# A minibinder against glutamine--fructose-6-phosphate aminotransferase

The starting design is a helical minibinder of 63 residues. Its second and third helices lie against strands and loops of the target, the glutamine amidotransferase type-2 domain of Nostoc sp. glutamine--fructose-6-phosphate aminotransferase.

Target: CGIVGYIGTQAATDILLAGLEKLEYRGYDSAGIATVWEGEINCVRAKGKLHNLRSKLELIETPAQIGIGHTRWATHGKPEEYNAHPHVDTAMPVAVQNGIIENYRELREELKAKGHVFRSETDTEVIPHLIAEILKNFSASSSSSDFLEAVSQAVNRLEGAFALAVVCADYPDELIVVRQQAPLVIGFGQGEFFCASDTPAIVAYTRAVLPLENGEIARLTPL

Starting design: GLRDEFRRLWAAVEAGDRSLSTLLAFNDAIDRMEEELPEYAAEIEAGRKSFEAAMRRRIREIN

Computed backbone of the complex, before any changes:
Amino acid sequence: CGIVGYIGTQAATDILLAGLEKLEYRGYDSAGIATVWEGEINCVRAKGKLHNLRSKLELIETPAQIGIGHTRWATHGKPEEYNAHPHVDTAMPVAVQNGIIENYRELREELKAKGHVFRSETDTEVIPHLIAEILKNFSASSSSSDFLEAVSQAVNRLEGAFALAVVCADYPDELIVVRQQAPLVIGFGQGEFFCASDTPAIVAYTRAVLPLENGEIARLTPL
Amino acid sequence: GLRDEFRRLWAAVEAGDRSLSTLLAFNDAIDRMEEELPEYAAEIEAGRKSFEAAMRRRIREIN
Repeated sequence: CGIVGYIGTQAATDILLAGLEKLEYRGYDSAGIATVWEGEINCVRAKGKLHNLRSKLELIETPAQIGIGHTRWATHGKPEEYNAHPHVDTAMPVAVQNGIIENYRELREELKAKGHVFRSETDTEVIPHLIAEILKNFSASSSSSDFLEAVSQAVNRLEGAFALAVVCADYPDELIVVRQQAPLVIGFGQGEFFCASDTPAIVAYTRAVLPLENGEIARLTPL
Repeated sequence: GLRDEFRRLWAAVEAGDRSLSTLLAFNDAIDRMEEELPEYAAEIEAGRKSFEAAMRRRIREIN
């Protein structure tokens, strides 16, 4: 599986797609991209090879400058679009994840009891729902650290080994990245940041990279 | 030359310059040192560690 993310001044979709293409070398059963534009999340998913995703993206042109993308490893089951990343919640956080969230069943039941509706079978889907639930506790006087704090609180409740990239329509200038055992790197450019599960996804754009340390959470913003 | 530029950028970073332009220039100098002057491998590695520490500090200051 592969993660790619971008925030900056360029159109995100082509960068995300190019990064996913560099991670395609291992094969996968599905792929997806989510971007943030004008207060909305645009999410495009496709089963099968990456050209299926590319075809769908050509029908939806967006100038969005922030987004995340993911490929699934083709080692299990049949590829299904409903299991493709990114996963969304009605409160509009979106996450992609590599790894395993071991306590996802307990979290899923708690979130269902609080009214969250789940649309997939993945352990990853608990992440946006948990972040959205935590964000409900923040005051109307939001601060630039509210999204980072909400993600941090969510991560503290997750058990397992994972890497995450998270965006949210309410925080359109923020990309949050997390490493808990699974690898993730940050790439740097002028007025822009990249993230990737492996450097081939971003080496065409930057060689200035910083591997996240285990347990590290970072907020990436061009501001 | 290249080694002088590398050392000048490194000194600026060690003195606390965490501007992105300086850090990107330092990273470019590190990569060029590795390609053109590999006989300074230990110095290059120390510079790369310094670059990483500075970049990590910059991200934490933004947060």

On binder helix 2, L20 and L24 rest against target Q190, and N27 against A208. On helix 3, M55 and I59 cover target F188, E52 meets L210, and R56 forms salt bridges with E213 and E216. The terminal N63 hydrogen-bonds to the backbone of target R219. Throughout, residues numbered up to 63 are the binder's and higher numbers are the target's.

All structures and binding outcomes here are predictions from modeling, not measurements. Each design is compared with its parent, the best design up to that point.

Design 1. F51M/M55A changes two helix 3 residues: F51, which grazes target A208 and V209, and M55, which lies on F188. The prediction is that this is probably a worse binder, and the parent stays. The complex cannot be modeled reliably. Both replacements remove hydrophobic bulk, a plausible cost, but their effects cannot be separated.

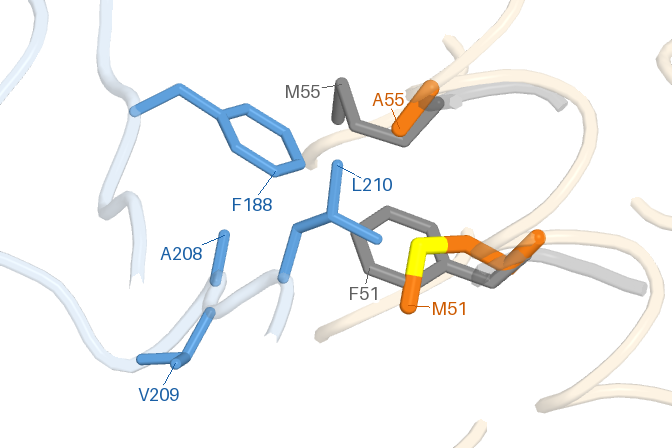
F51M/M55A near target F188, A208, V209 and L210, with old side chains in gray, new ones in orange and target residues in blue. Dashes in these pictures mark polar contacts in a single prediction; the text goes by what most predictions agree on, which may be fewer bonds.

Design 2. L24S/I62Y replaces the helix 2 leucine against Q190 and a helix 3 isoleucine that just reaches R219 and T221. Computationally, it binds unfavorably compared with the parent and is dropped. Its placement is uncertain, so contacts cannot show which replacement matters.

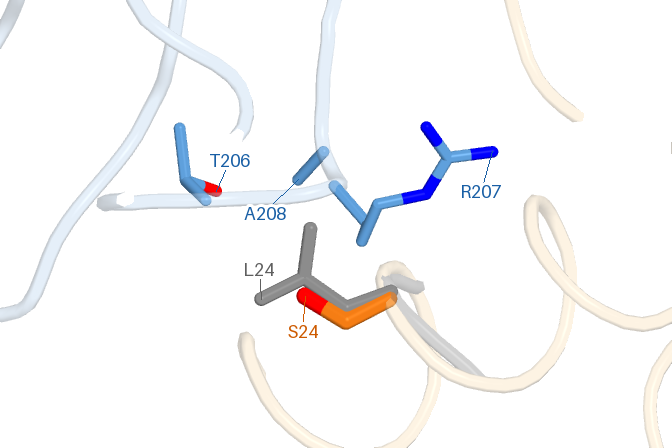
L24S near target T206, R207 and A208, with the old binder laid onto the new pose.

Design 3. R56K alters the helix 3 arginine that contacts L210, pairs with E213 and E216, and hydrogen-bonds to the P211 backbone. Its predicted effect on binding is unfavorable, so R56 stays. No dependable pose emerges. Lysine keeps the charge, which suggests that arginine's reach and its several hydrogen-bond donors matter here.

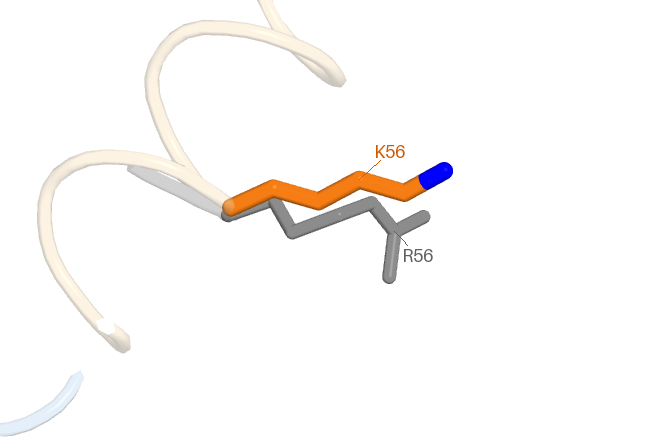
R56K, with the old binder laid onto the new pose.

Design 4. R60G/I62R changes the end of helix 3, where R60 brushes E216 and I62 brushes R219 and T221. Versus the parent, this variant is probably the weaker binder in the model, and it is set aside. There is no trustworthy pose to inspect. Glycine may destabilize the helix, though the pair does not isolate it.

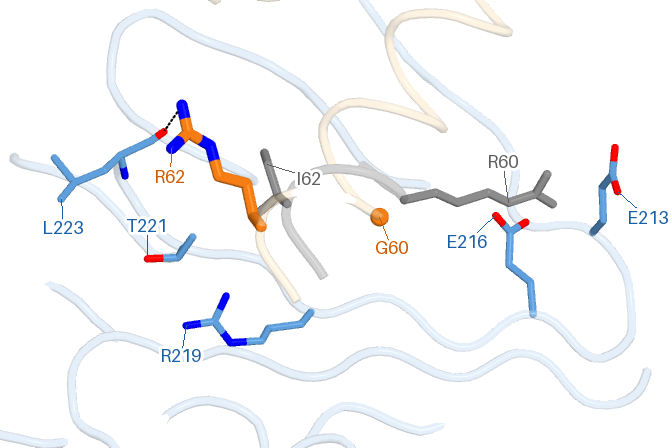
R60G/I62R near target E213, E216, R219, T221 and L223.

Design 5. L20D/D31L exchanges residue types along helix 2, where L20 sits against Q190 and D31 hardly reaches R207. With this pair, the binder is predicted to bind far more avidly, and it becomes the parent. D20 keeps the Q190 contact and hydrogen-bonds to the G191 backbone, while L31 settles against R207. Aspartate can accept a bond from a loop amide, and leucine suits arginine's aliphatic stem, so either or both may explain the gain.

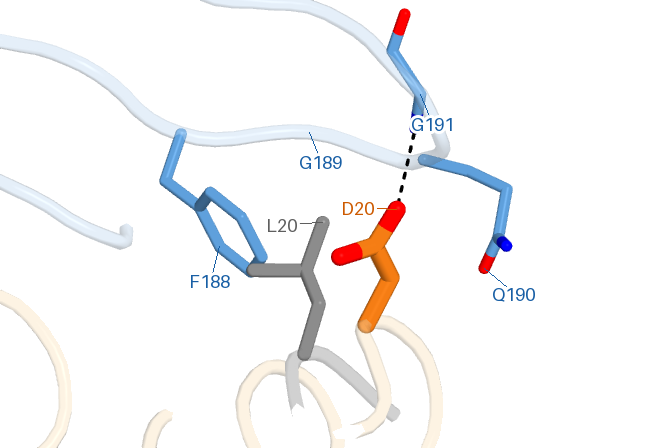
L20D beside target F188, G189, Q190 and G191.

Design 6. I62R replaces an isoleucine that, in this parent, only skims I217. Predicted binding gets better, and R62 is carried forward. It lies against L223 and hydrogen-bonds to the backbones of P222 and L223, while its own backbone bonds to R219. These bonds probably secure the end of helix 3. The result also casts suspicion on R60G in design 4, although the parent differed.

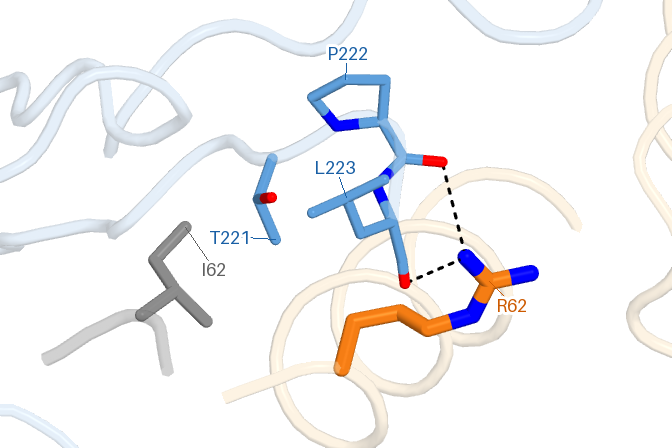
I62R near target T221, P222 and L223, with the old binder laid onto the new pose.

Design 7. N27E/M55I alters both contact helices: N27 touches A208 and hydrogen-bonds to the R207 backbone, and M55 covers F188. The model marks it as probably a worse binder, and the parent stands. E27 contacts R207 and A208 without the backbone bond, and I55 reaches F188 and L210. Glutamate lacks asparagine's side-chain donor, which may be the cost.

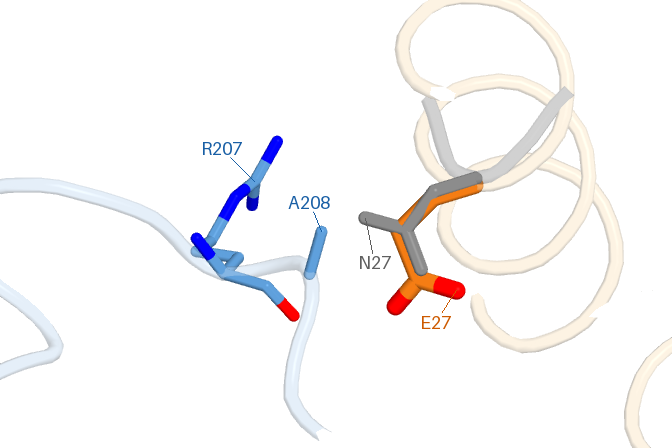
N27E beside target R207 and A208.

Design 8. M55I alone replaces the methionine on F188. In the calculation it binds comparably to the parent, which keeps M55. I55 retains F188 and adds L210; elsewhere D20 gains a hydrogen bond to Q190 and R56 loses its E213 salt bridge. Isoleucine seems an adequate hydrophobic substitute, pointing to N27E as the liability in design 7.

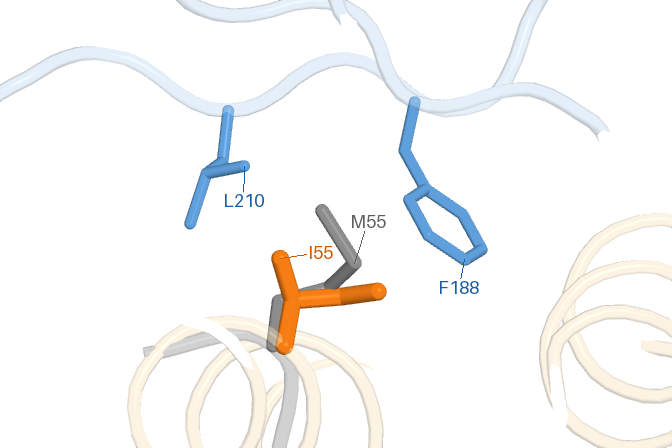
M55I beside target F188 and L210.

Design 9. I59Y/R62Y replaces the helix 3 isoleucine now resting on F193 and L220, and the arginine bonded to R219, P222 and L223. The computed effect is unfavorable, and neither is kept. Y59 spreads over I186, F188, L212, E216, A218 and L220, while Y62 meets L148 and makes none of the arginine's bonds. Binder D20, L23 and L24 all lose contact with F188. Either the missing bonds or displacement of helix 2 could be responsible.

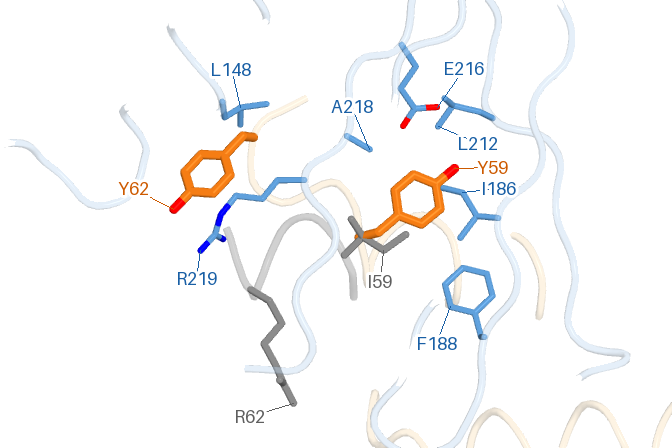
I59Y/R62Y among target L148, I186, F188, L212, E216, A218 and R219.

Design 10. S21P changes a helix 2 serine in glancing contact with Q190. Against the parent, it is predicted to be about as good a binder, and S21 stays. Proline touches Q190 just as lightly, so the position appears peripheral.

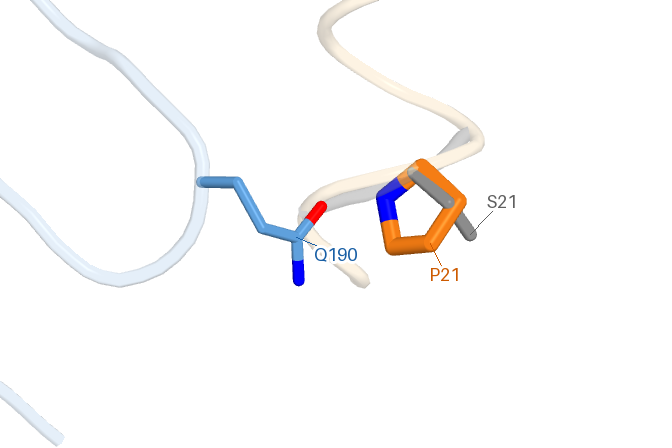
S21P beside target Q190.

Design 11. L24E/M55V replaces the leucine lying across F188, G189 and Q190, and the methionine on F188. With these replacements, the binder is expected to bind far less avidly, and the parent remains. E24 hydrogen-bonds to Q190 but leaves F188 and G189, and V55 only grazes F193 and L210. The N27 bond to R207 and the R56 bridge to E213 also disappear. Uncovering F188 from both helices is a likely cause.

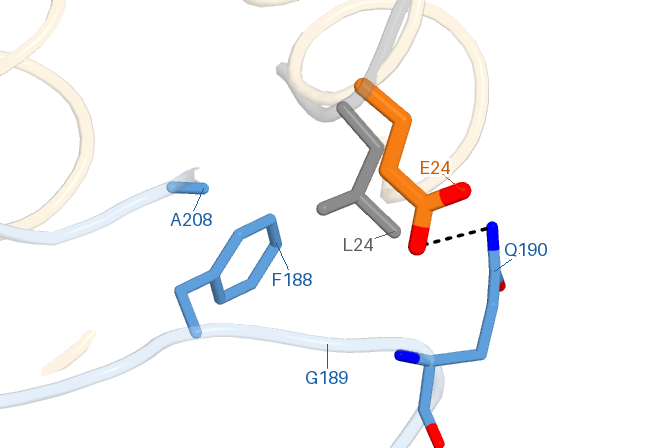
L24E near target F188, G189, Q190 and A208.

Design 12. D20R reverses the charge of the residue that touches F188 and Q190 and bonds to the G191 backbone. Modeled binding gets worse, so D20 stays. R20 contacts F188, Q190 and G191 and bonds to the backbones of G189, E192, P222 and L223, while R62 loses its bond to L223. The long side chain may compete with R62, offsetting its new bonds.

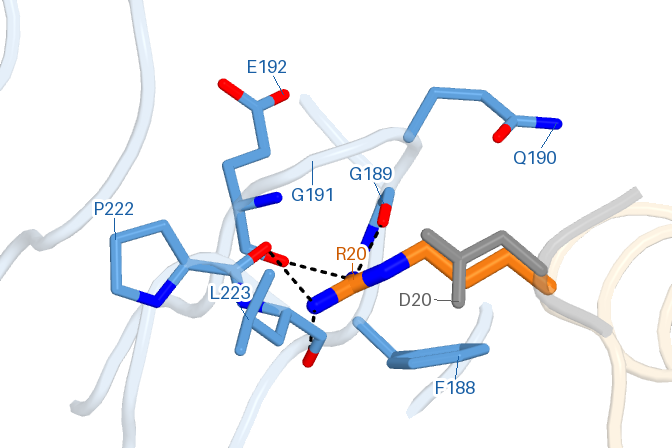
D20R among target F188, G189, Q190, G191, E192, P222 and L223.

Design 13. D20S/E52Q removes two negative charges, one bonded to the G191 backbone and one on helix 3 against L210. By prediction this is probably a neutral change, and it is not adopted. S20 touches F188 without the G191 bond, Q52 stays on L210, and R60 gains a salt bridge with E216. Neither charge seems essential, though the changes could compensate for each other.

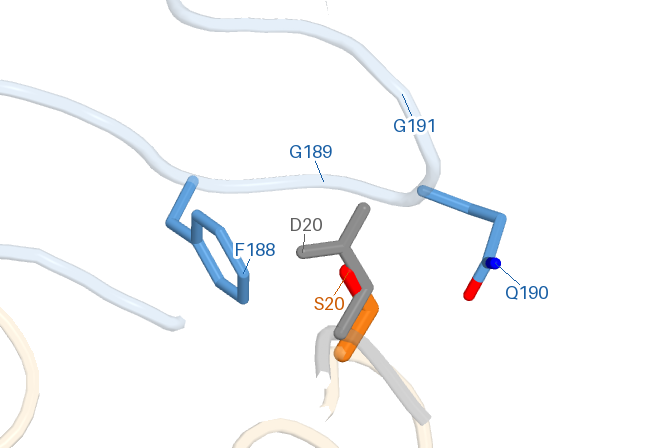
D20S beside target F188, G189, Q190 and G191.

Design 14. L24Y puts an aromatic ring in place of the leucine on F188, G189 and Q190. Computationally, it binds very unfavorably compared with the parent, and L24 stays. Y24 hydrogen-bonds to all three backbones and reaches A208, but D20 loses its G191 bond, L23 leaves F188, and R62 loses its L223 bond. Tyrosine is probably too large to fit without unseating its neighbors.

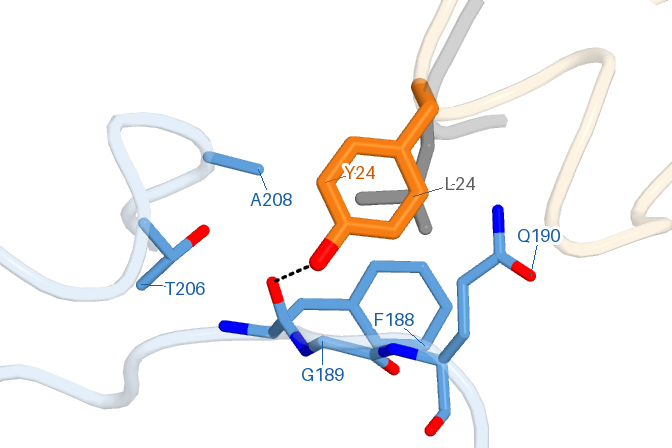
L24Y near target F188, G189, Q190, T206 and A208.

Design 15. R62W replaces the helix 3 arginine bonded to R219, P222 and L223. The predicted effect is unfavorable, and R62 is retained. W62 keeps the backbone bond to R219 and lies against P222 and L223, but bonds to neither. This site appears to reward hydrogen bonding over aromatic bulk.

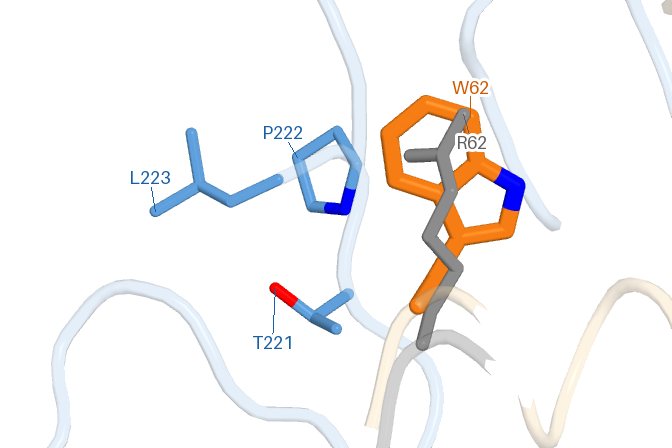
R62W beside target T221, P222 and L223.

Design 16. D20F/L23M changes two helix 2 residues on F188, of which D20 also meets Q190 and bonds to G191. Versus the parent, the variant is predicted to be the weaker binder, and it is dropped. F20 touches F188, Q190, G191 and F193 without the hydrogen bond, and M23 stays on F188. Meanwhile I59 loses F193, and R62 no longer rests against L223. Crowding at position 20 would fit design 12, but L23M is not tested alone.

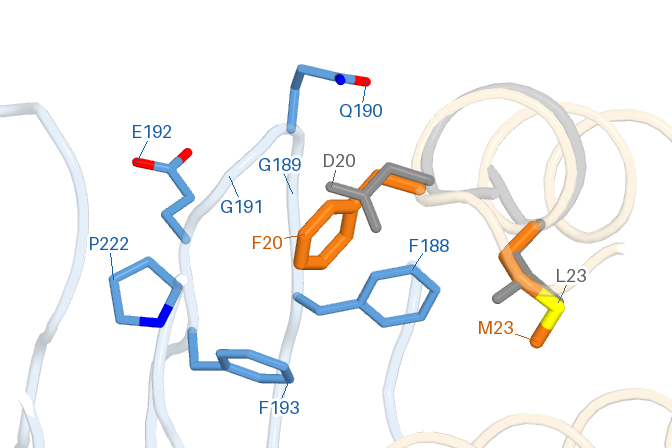
D20F/L23M near target F188 through F193 and P222.

Design 17. F51W enlarges the helix 3 ring that only grazes A208 and V209. With it, the model suggests, the binder may well bind more avidly, and this becomes the parent. W51 sits against both residues, although N27 loses its bond to the R207 backbone. The larger ring probably fills space that phenylalanine leaves open.

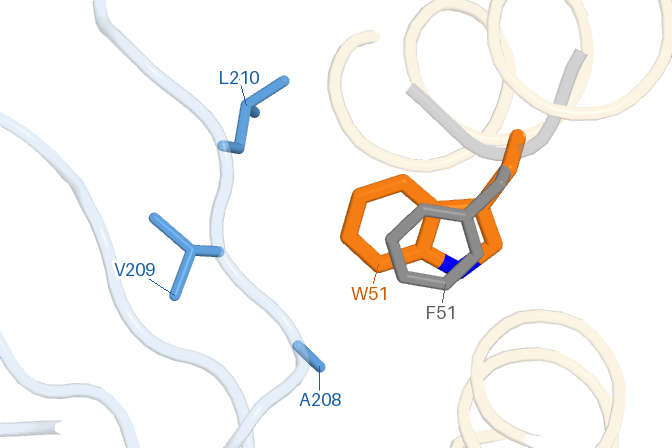
F51W beside target A208, V209 and L210.

Design 18. L31W replaces the helix 2 leucine against R207. Predicted binding stays about where it was, and L31 is kept. W31 holds the contact and bonds to the R207 backbone. Elsewhere D28 pairs with R207, D20 bonds to Q190, and N27 bonds to the A208 backbone. The contacts do not explain why these additions bring no gain.

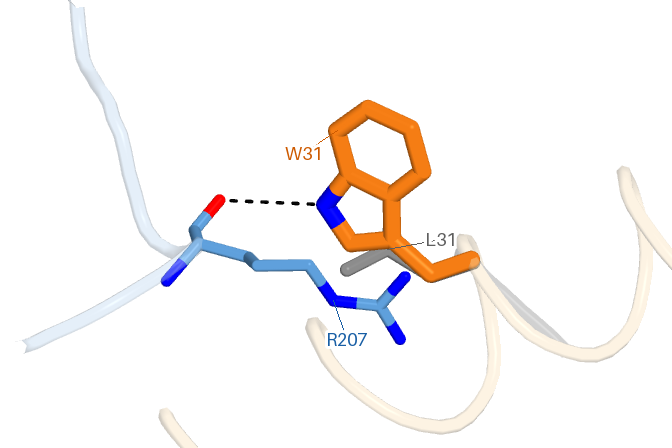
L31W beside target R207.

The best overall is design 17, which carries L20D/D31L/F51W/I62R. It is predicted to bind far better than the starting design, with a confidently modeled interface.

Final design: GLRDEFRRLWAAVEAGDRSDSTLLAFNDAILRMEEELPEYAAEIEAGRKSWEAAMRRRIRERN

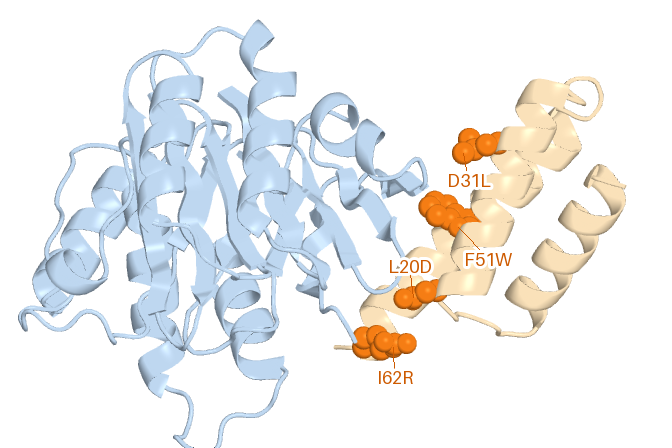
The final complex, with the target in pale blue, the binder in pale orange and the side chains that differ from the start as orange spheres.

The predictions favor hydrophobic cover over the target's strands: binder L23, L24 and M55 around F188, I59 on F193 and L220, and tryptophan at 51 against A208 and V209. Leucine is the preferred residue among those tried at 24, while 55 accepts methionine or isoleucine. Around this core, they favor arginine at 56 for E213, E216 and the P211 backbone, and arginine at 62 for the backbone around L223. A small polar residue appears to suit 20, asparagine suits 27, and leucine or tryptophan serves at 31 against R207. Position 21 tolerates proline.

The predictions disfavor tyrosine at 24 strongly, and also arginine at 20, lysine at 56 and tryptophan at 62. Paired replacements suggest, less directly, avoiding polar residues at 24, small ones at 55, glutamate at 27, glycine at 60 and aromatic rings at 20 or 59. Across these designs, added contacts tend not to improve predicted binding when they come at the expense of those on F188 or L223.